# Nanobody recognition of a DUF86 domain-containing protein from an Actinomycetota bacterium

Target sequence: MIRSDEQRVADILEFADKLERYVLKGYDEFCSEFGTGLAVERLLELIGEATSHLSDEYKQSIPEIPWKEIAGMRTLLAHAYHRIDFAIVWTTATTSVPELARYIRAK

Starting nanobody, numbered sequentially: EVQLVESGGGLVQTGDSLRLSCAASGSTFSRSHSAWFRQAPGKQRELVARVDSDGSTEYADFAKVRFTISRDTAKQTVYLQMSSLRPEDTAVYYCAVIPLFLFYWGQGTQVTVSS

Predicted starting complex, target first:
């Protein structure tokens, strides 16, 4: 793993850890708490941005991860700018992000 | 690619039970997460229940007591058992299969609960 990959991986893991904090109280609290959905969306976008800077070699070392889709996270969340799709954001944050972190930590 | 077919919806009365089924075809997504969502007219889509690849489950508060999500990995089918149905449960119910960041959706099945 090259040095810039190391930094971007650390960023992804940090964002995943911060995101976990926002989902601790469950789905209904997530949907009702002011600002939580926006914070989680921003963290997902930051994970996508960090992913876009990972080397092809690093990405190829974990082919189970859909790196292109993660890097395009802003597009995945495009309609959330004006309307947050809480169900999709919640599901991504509570299943996919922890699974991504697990794959990365296992390297 | 995953194709999903929901079934089991219909018109029922308050207090009735219904079981929704969602069959996956053309793929082995046994390591995916599975979920049911619903969308009532004029409302946002909301999570009903999710079953993760390791078998753990999560429910929305309205579903915790009355609904049960389960799956049969051999048949690649996810179920939603709904009991004590109320008019506010009226919605199109959507099955989703989530391998990792990707959402595959079914067409939806209508559930209508009359008073």
């Amino acid at each position: 793993m090259i040095r810039s990959d190391e930094q971007r991986v650390a960023d992804i893991l940090e964002f995943a850890d911060k995101l976990e904090r926002y989902v601790l109280k469950g789905y209904d609290e997530f949907c009702s708490e002011f600002g939580t959905g926006l914070a989680v969306e921003r963290l997902l976008e930051l994970i996508g941005e960090a992913t876009s800077h990972l080397s092809d070699e690093y990405k190829q070392s974990i082919p189970e991860i859909p790196w292109k889709e993660i890097a395009g996270m802003r597009t995945l969340l495009a309609h959330a700018y004006h309307r947050i799709d809480f169900a999709i954001v919640w599901t991504t944050a509570t299943t996919s992000v922890p699974e991504l972190a697990r794959y990365i930590r296992a390297k | 690619e995953v194709q999903l077919v929901e079934s089991g919806g219909g018109l029922v009365q308050t207090g009735d039970s219904l079981r929704l089924s969602c069959a996956a075809s053309g793929s082995t997504f046994s390591r995916s997460h599975s979920a049911w969502f619903r969308q009532a007219p004029g409302k946002q889509r909301e999570l009903v229940a999710r079953v993760d690849s390791d078998g753990s489950t999560e429910y929305a508060d309205f579903a915790k007591v009355r609904f049960t999500i389960s799956r049969d990995t051999a048949k690649q089918t996810v179920y939603l058992q709904m009991s004590s149905l109320r008019p506010e449960d009226t919605a199109v119910y959507y099955c989703a299969v989530i391998p990792l960041f990707l959402f595959y959706w079914g067409q939806g099945t209508q559930v209508t609960v009359s008073s």

All structures and outcomes here are computed predictions, and none has been confirmed by experiment.

## Round 1: H33->Y/F101->H

Following H33->Y/F101->H, the predicted complex is far less stable. In the parent, the best design so far, CDR1 residue H33 rests on target T95 and hydrogen-bonds to E99. F101, in CDR3, nestles among target I70, M73, T92, S96, V97 and L100, and makes a backbone hydrogen bond to S96. A polar histidine probably suits this largely hydrophobic pocket poorly, but the variant cannot be placed reliably and either edit could be responsible.

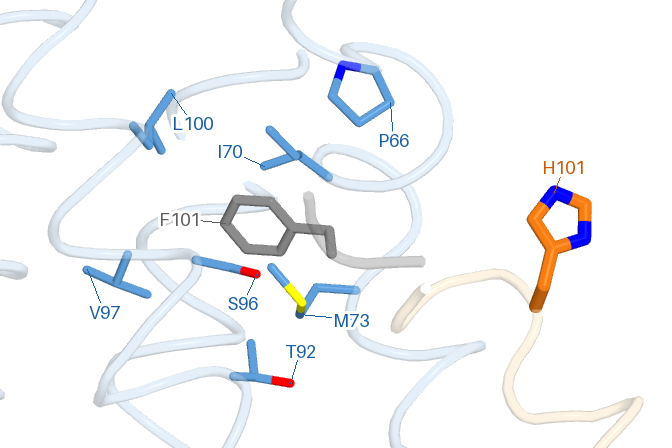
F101->H laid onto the parent's pose, with the old side chain gray, the new one orange and target residues, including I70, M73 and V97, blue. Here and below, any dashes link polar atoms that lie close in one sampled model; some don't hold up in repeat predictions, and the text doesn't count them.

## Round 2: I98->V/F101->G

I98->V/F101->G is expected to weaken binding greatly. The binder's I98, in CDR3, only grazes target T91 and S96, whereas glycine at 101 removes the whole ring from the pocket. No dependable pose emerges, and the vacated pocket is the likelier cause.

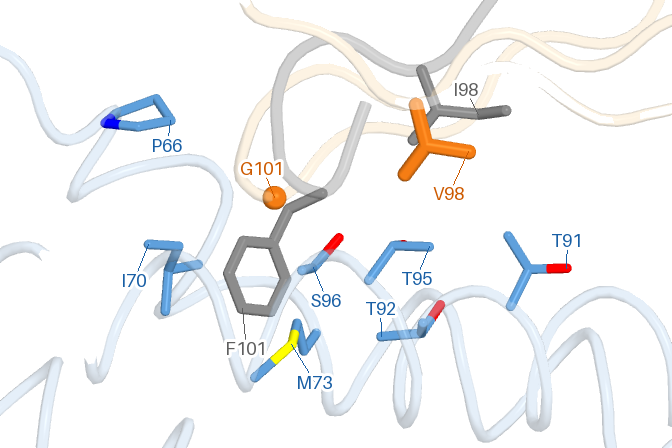
I98->V/F101->G with target I70, M73, T91 and S96.

## Round 3: D52->F/F101->L

Against the parent, the D52->F/F101->L variant loses heavily on predicted affinity. D52, in CDR2, lies at the margin, brushing target T95. Leucine keeps binder position 101 hydrophobic but lacks the broad, flat ring. The binding mode becomes uncertain, and the two effects cannot be separated here.

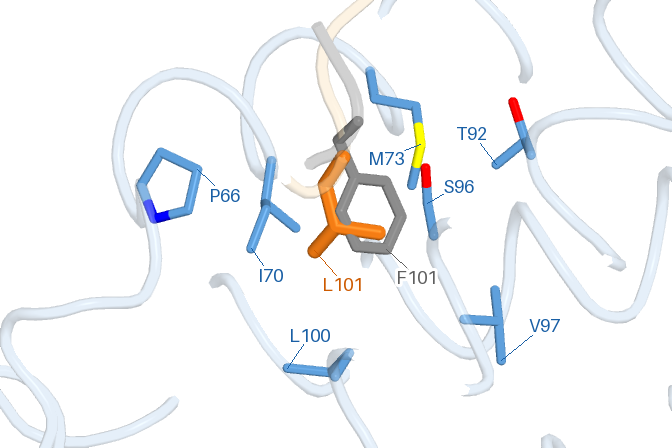
F101->L among target I70, M73, T92 and V97.

## Round 4: L100->V/F101->H

Introducing L100->V/F101->H into the binder sharply lowers its predicted affinity. The binder's L100, in CDR3, lies against target I65, P66, S96 and E99. Shortening it while making its neighbor polar may loosen adjoining hydrophobic contacts, though no reliable pose shows this.

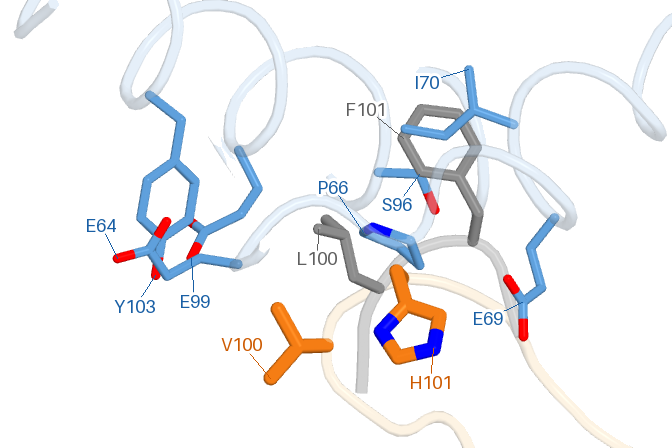
L100->V/F101->H near target P66, I70, S96 and E99.

## Round 5: F101->L

The F101->L change badly hurts modelled binding. Leucine alone is enough to leave the binder without a settled pose, so the loss in round 3 need not involve D52->F. Hydrophobicity by itself appears insufficient: the pocket seems to need the size and shape of the phenyl ring.

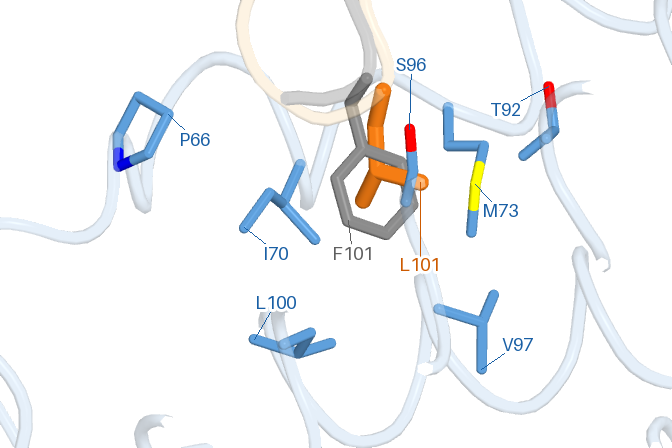
F101->L with target I70, M73, V97 and L100.

## Round 6: F101->R

Following F101->R, the modelled complex is much less stable, and its geometry is uncertain. Arginine is long enough to reach into the pocket, but burying its charge among target I70, M73 and V97 would probably cost hydration with little in return.

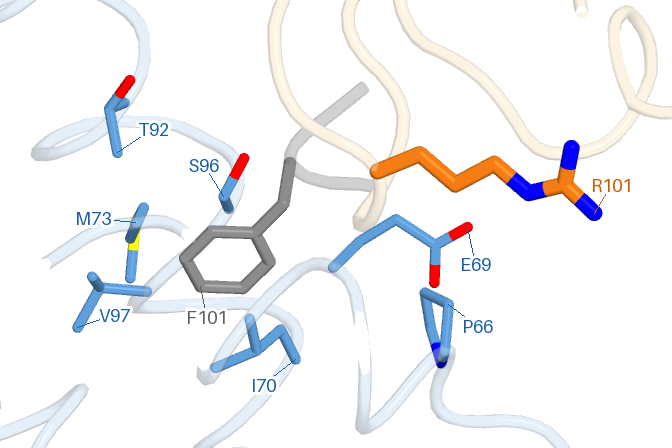
F101->R near target E69, I70, M73 and V97.

## Round 7: F101->H/F103->M

F101->H/F103->M is expected to weaken binding severely. The binder's F103, also in CDR3, covers target I88 and T91, and methionine replaces its rigid ring with a flexible chain. No trustworthy pose results. Histidine at 101 has accompanied a large loss with each partner edit, which casts suspicion on it and leaves methionine's effect unknown.

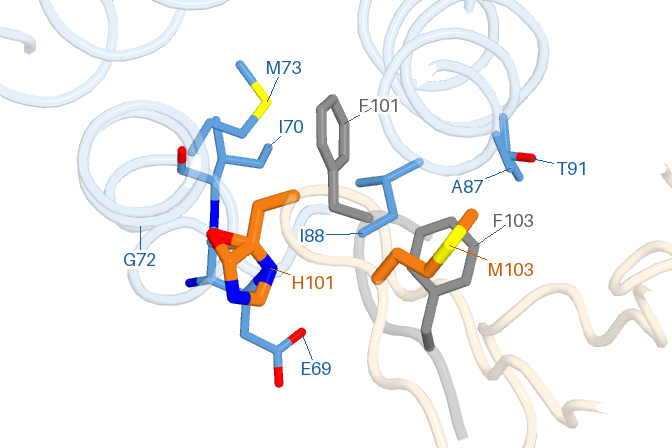
F101->H/F103->M with target I70, M73, I88 and T91.

## Round 8: E58->S/L100->V

The E58->S/L100->V variant falls far behind the parent on predicted affinity. E58, in CDR2, both leans on target W90 and hydrogen-bonds to it. Shrinking this residue and the binder's L100 may strip packing from separate patches, although the pose is too uncertain to say which matters. Keeping F101 evidently does not suffice.

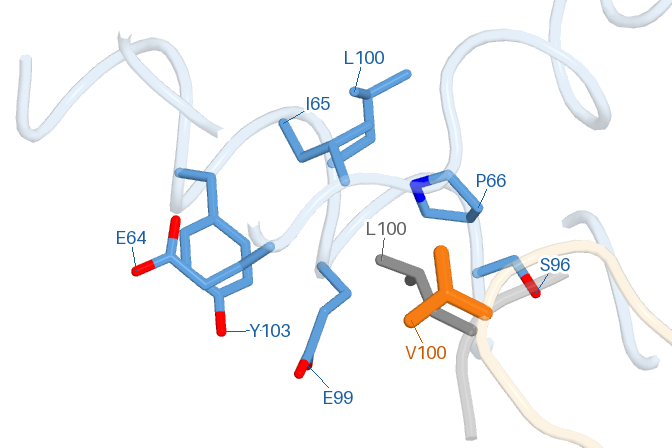
L100->V beside target I65, P66, S96 and E99.

## Round 9: E58->L/L102->K

Introducing E58->L/L102->K raises the binder's predicted affinity. L58 gives up the hydrogen bond to target W90 but still sits against it, a natural pairing of aliphatic chain and indole. In CDR3, L102 merely touches target E69, while K102 keeps that contact and adds a salt bridge. Either edit or both may supply the gain, and the variant becomes the parent.

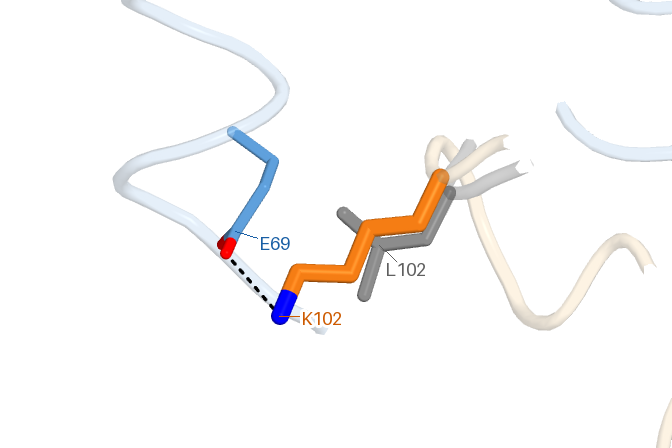
L102->K beside target E69.

## Round 10: R50->K/F101->W

The R50->K/F101->W change greatly hurts predicted binding. R50, in CDR2, hydrogen-bonds to target T94 and lies on T95. Lysine retains the charge with less reach and fewer hydrogen-bond donors, while tryptophan may be too bulky for the pocket. Without a credible pose, both explanations remain open.

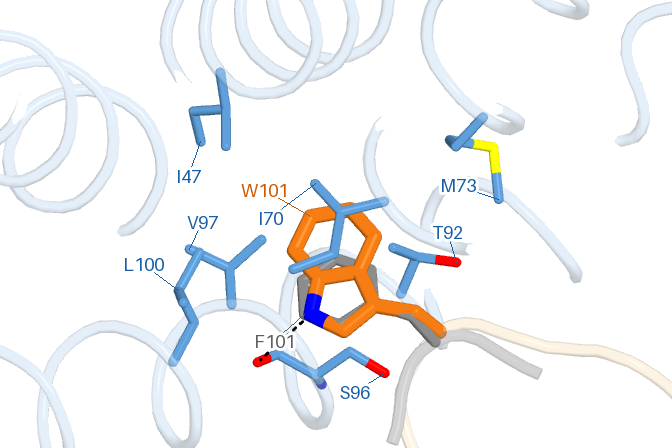
F101->W among target I47, I70, M73 and V97.

## Round 11: S53->Y/F103->Y

Following S53->Y/F103->Y, the predicted complex is more stable. Binder position 53, in CDR2, makes no lasting contact as either residue. The binder's Y103 preserves the ring's packing on target I88 and T91 and adds hydrogen bonds to the backbone of I88 and T92 and to the T92 side chain.

Meanwhile R31, in CDR1, gains a salt bridge to target E99 and comes against the like-charged R102. The new hydroxyl at 103 is the most direct explanation, though it is not tested alone. Both edits are carried forward.

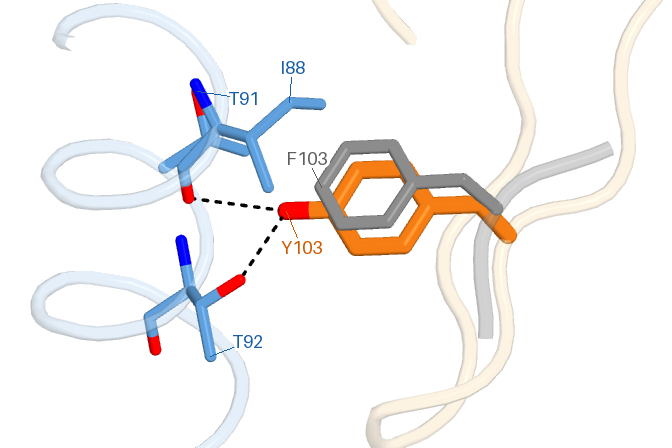
F103->Y with target I88, T91 and T92.

## Round 12: R31->W/Y53->R

R31->W/Y53->R is expected to leave binding about as it is. W31 loses the arginine's contacts, but R53 takes over both the salt bridge to target E99 and the proximity to R102. The tie suggests that a positive charge can serve from either loop. The parent is retained.

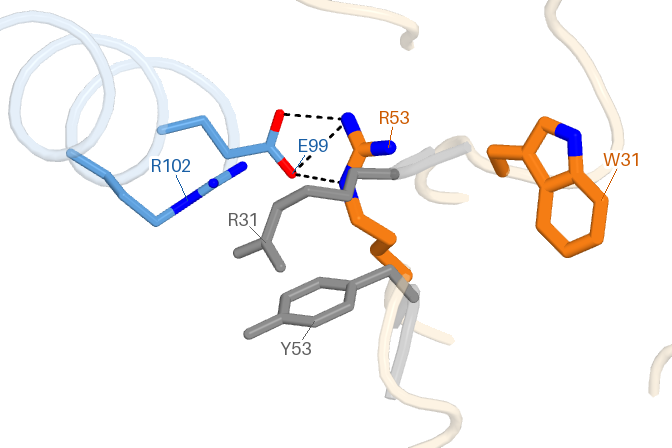
R31->W/Y53->R near target E99 and R102.

## Round 13: P99->H

Against the parent, the P99->H variant wins on predicted affinity. Neither residue at this CDR3 position touches the target consistently. Nearby, the binder's I98 settles onto target T91, and its L100 loses contact with S96. Releasing proline's backbone constraint may let the loop adjust, but the contacts do not clearly explain the gain. This variant becomes the parent.

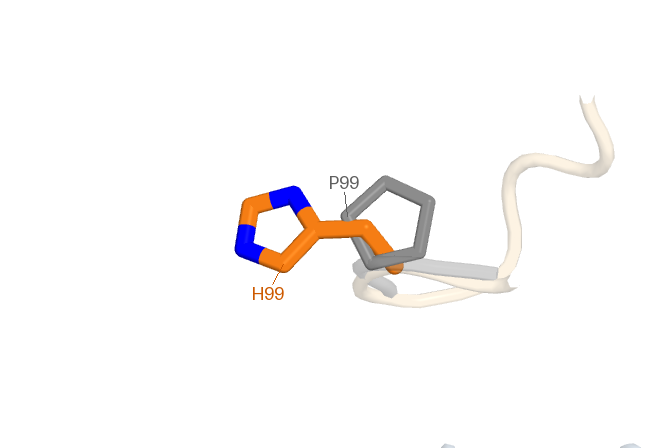
P99->H, with no target residue close enough to be drawn.

## Round 14: Y59->R

Introducing Y59->R leaves predicted affinity essentially unchanged. Both side chains at this CDR2 position only skim target D28, so the opposite charges yield no salt bridge. Framework residue F37 picks up contact with target I88 without evident benefit, and the parent stays.

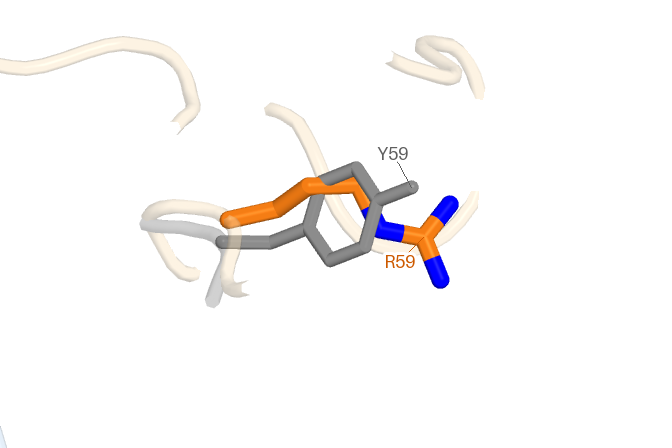
Y59->R, with no target residue near enough to be shown.

## Round 15: Y59->H/F101->L

The Y59->H/F101->L change hurts modelled binding greatly. H59 loses the faint contact with target D28, and the binder's F37 again reaches I88. L101 still meets target I70, M73, T92 and S96, but loses V97, L100 and the backbone hydrogen bond to S96. Together with round 5, this points to an underfilled pocket as the main cause.

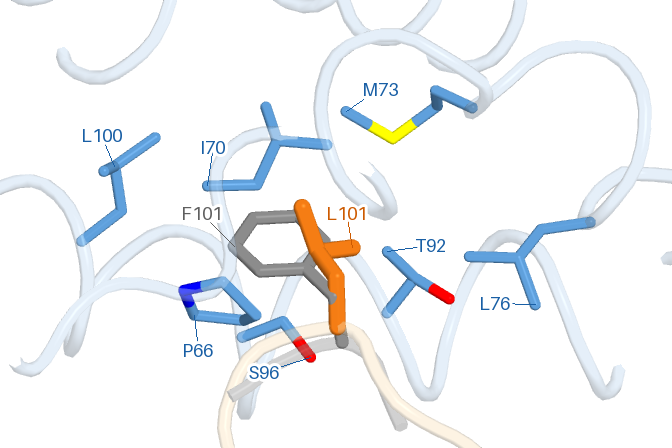
F101->L among target I70, M73, T92 and S96.

## Round 16: F101->I

Following F101->I, the predicted complex is less stable. I101 touches only target P66 and I70, forfeiting the rest of the pocket and the backbone hydrogen bond. The binder's R31 also stops packing against target E99, while F37 gains I88. The short, beta-branched side chain appears to stay at the pocket's rim.

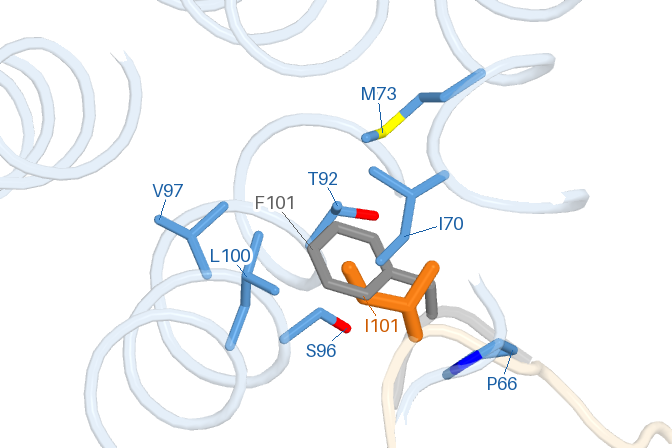
F101->I with target P66, I70, M73 and V97.

## Round 17: I98->Y/F101->P

I98->Y/F101->P is expected to weaken binding drastically, and it yields no reliable pose. Tyrosine adds bulk where the binder's I98 meets target T91. Proline removes the ring at 101 and constrains a backbone that hydrogen-bonds to target S96. Either could disrupt the loop, though earlier rounds implicate position 101.

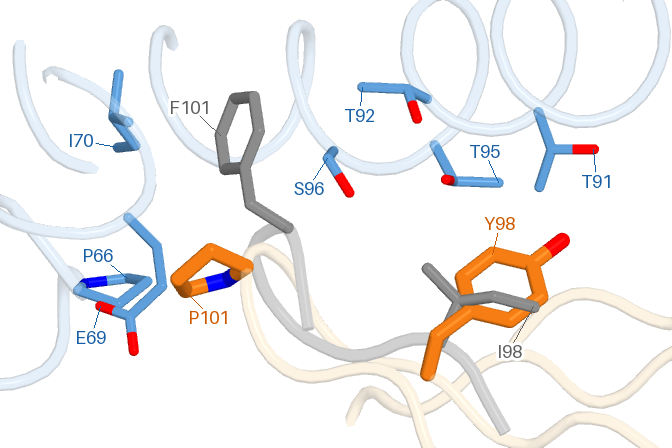
I98->Y/F101->P laid onto the parent's pose near target P66, I70, T91 and S96.

## The final design

The best design is the round 13 variant, which carries S53->Y/E58->L/P99->H/L102->K/F103->Y. It is predicted to bind far better than the starting nanobody, with a confidently modelled interface.

Final sequence: EVQLVESGGGLVQTGDSLRLSCAASGSTFSRSHSAWFRQAPGKQRELVARVDYDGSTLYADFAKVRFTISRDTAKQTVYLQMSSLRPEDTAVYYCAVIHLFKYYWGQGTQVTVSS

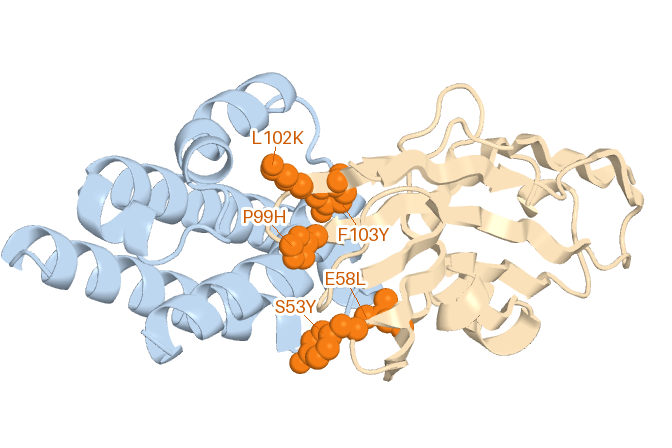
The whole final complex, with the target pale blue, the binder pale orange and side chains that differ from the start as orange spheres.

## What the target wants from a binder

Above all, the predictions favor phenylalanine at binder position 101, filling the pocket formed by target I70, M73, T92, S96, V97 and L100. Leucine, isoleucine and arginine each lose on their own, and no paired edit makes up for replacing it.

Around this anchor, they favor a tyrosine at binder position 103 that packs and hydrogen-bonds near target I88 and T92, a lysine at 102 facing target E69, and a leucine at 58 against target W90. Each arrives with a partner edit, so its individual share is uncertain. An arginine at binder position 31 or 53 can pair with target E99, and histidine is preferred to proline at binder position 99, apparently for indirect reasons.

The binder's H33 and R50, on target T95, and its L100, on target P66, are best kept, although they are changed only in losing pairs. Framework residues F37, Q44, L47, D61 and W105 extend the interface and remain untested. The predictions chiefly argue against shrinking the anchor or giving it a charge, and offer no reward for a charge that finds no partner, as at binder position 59.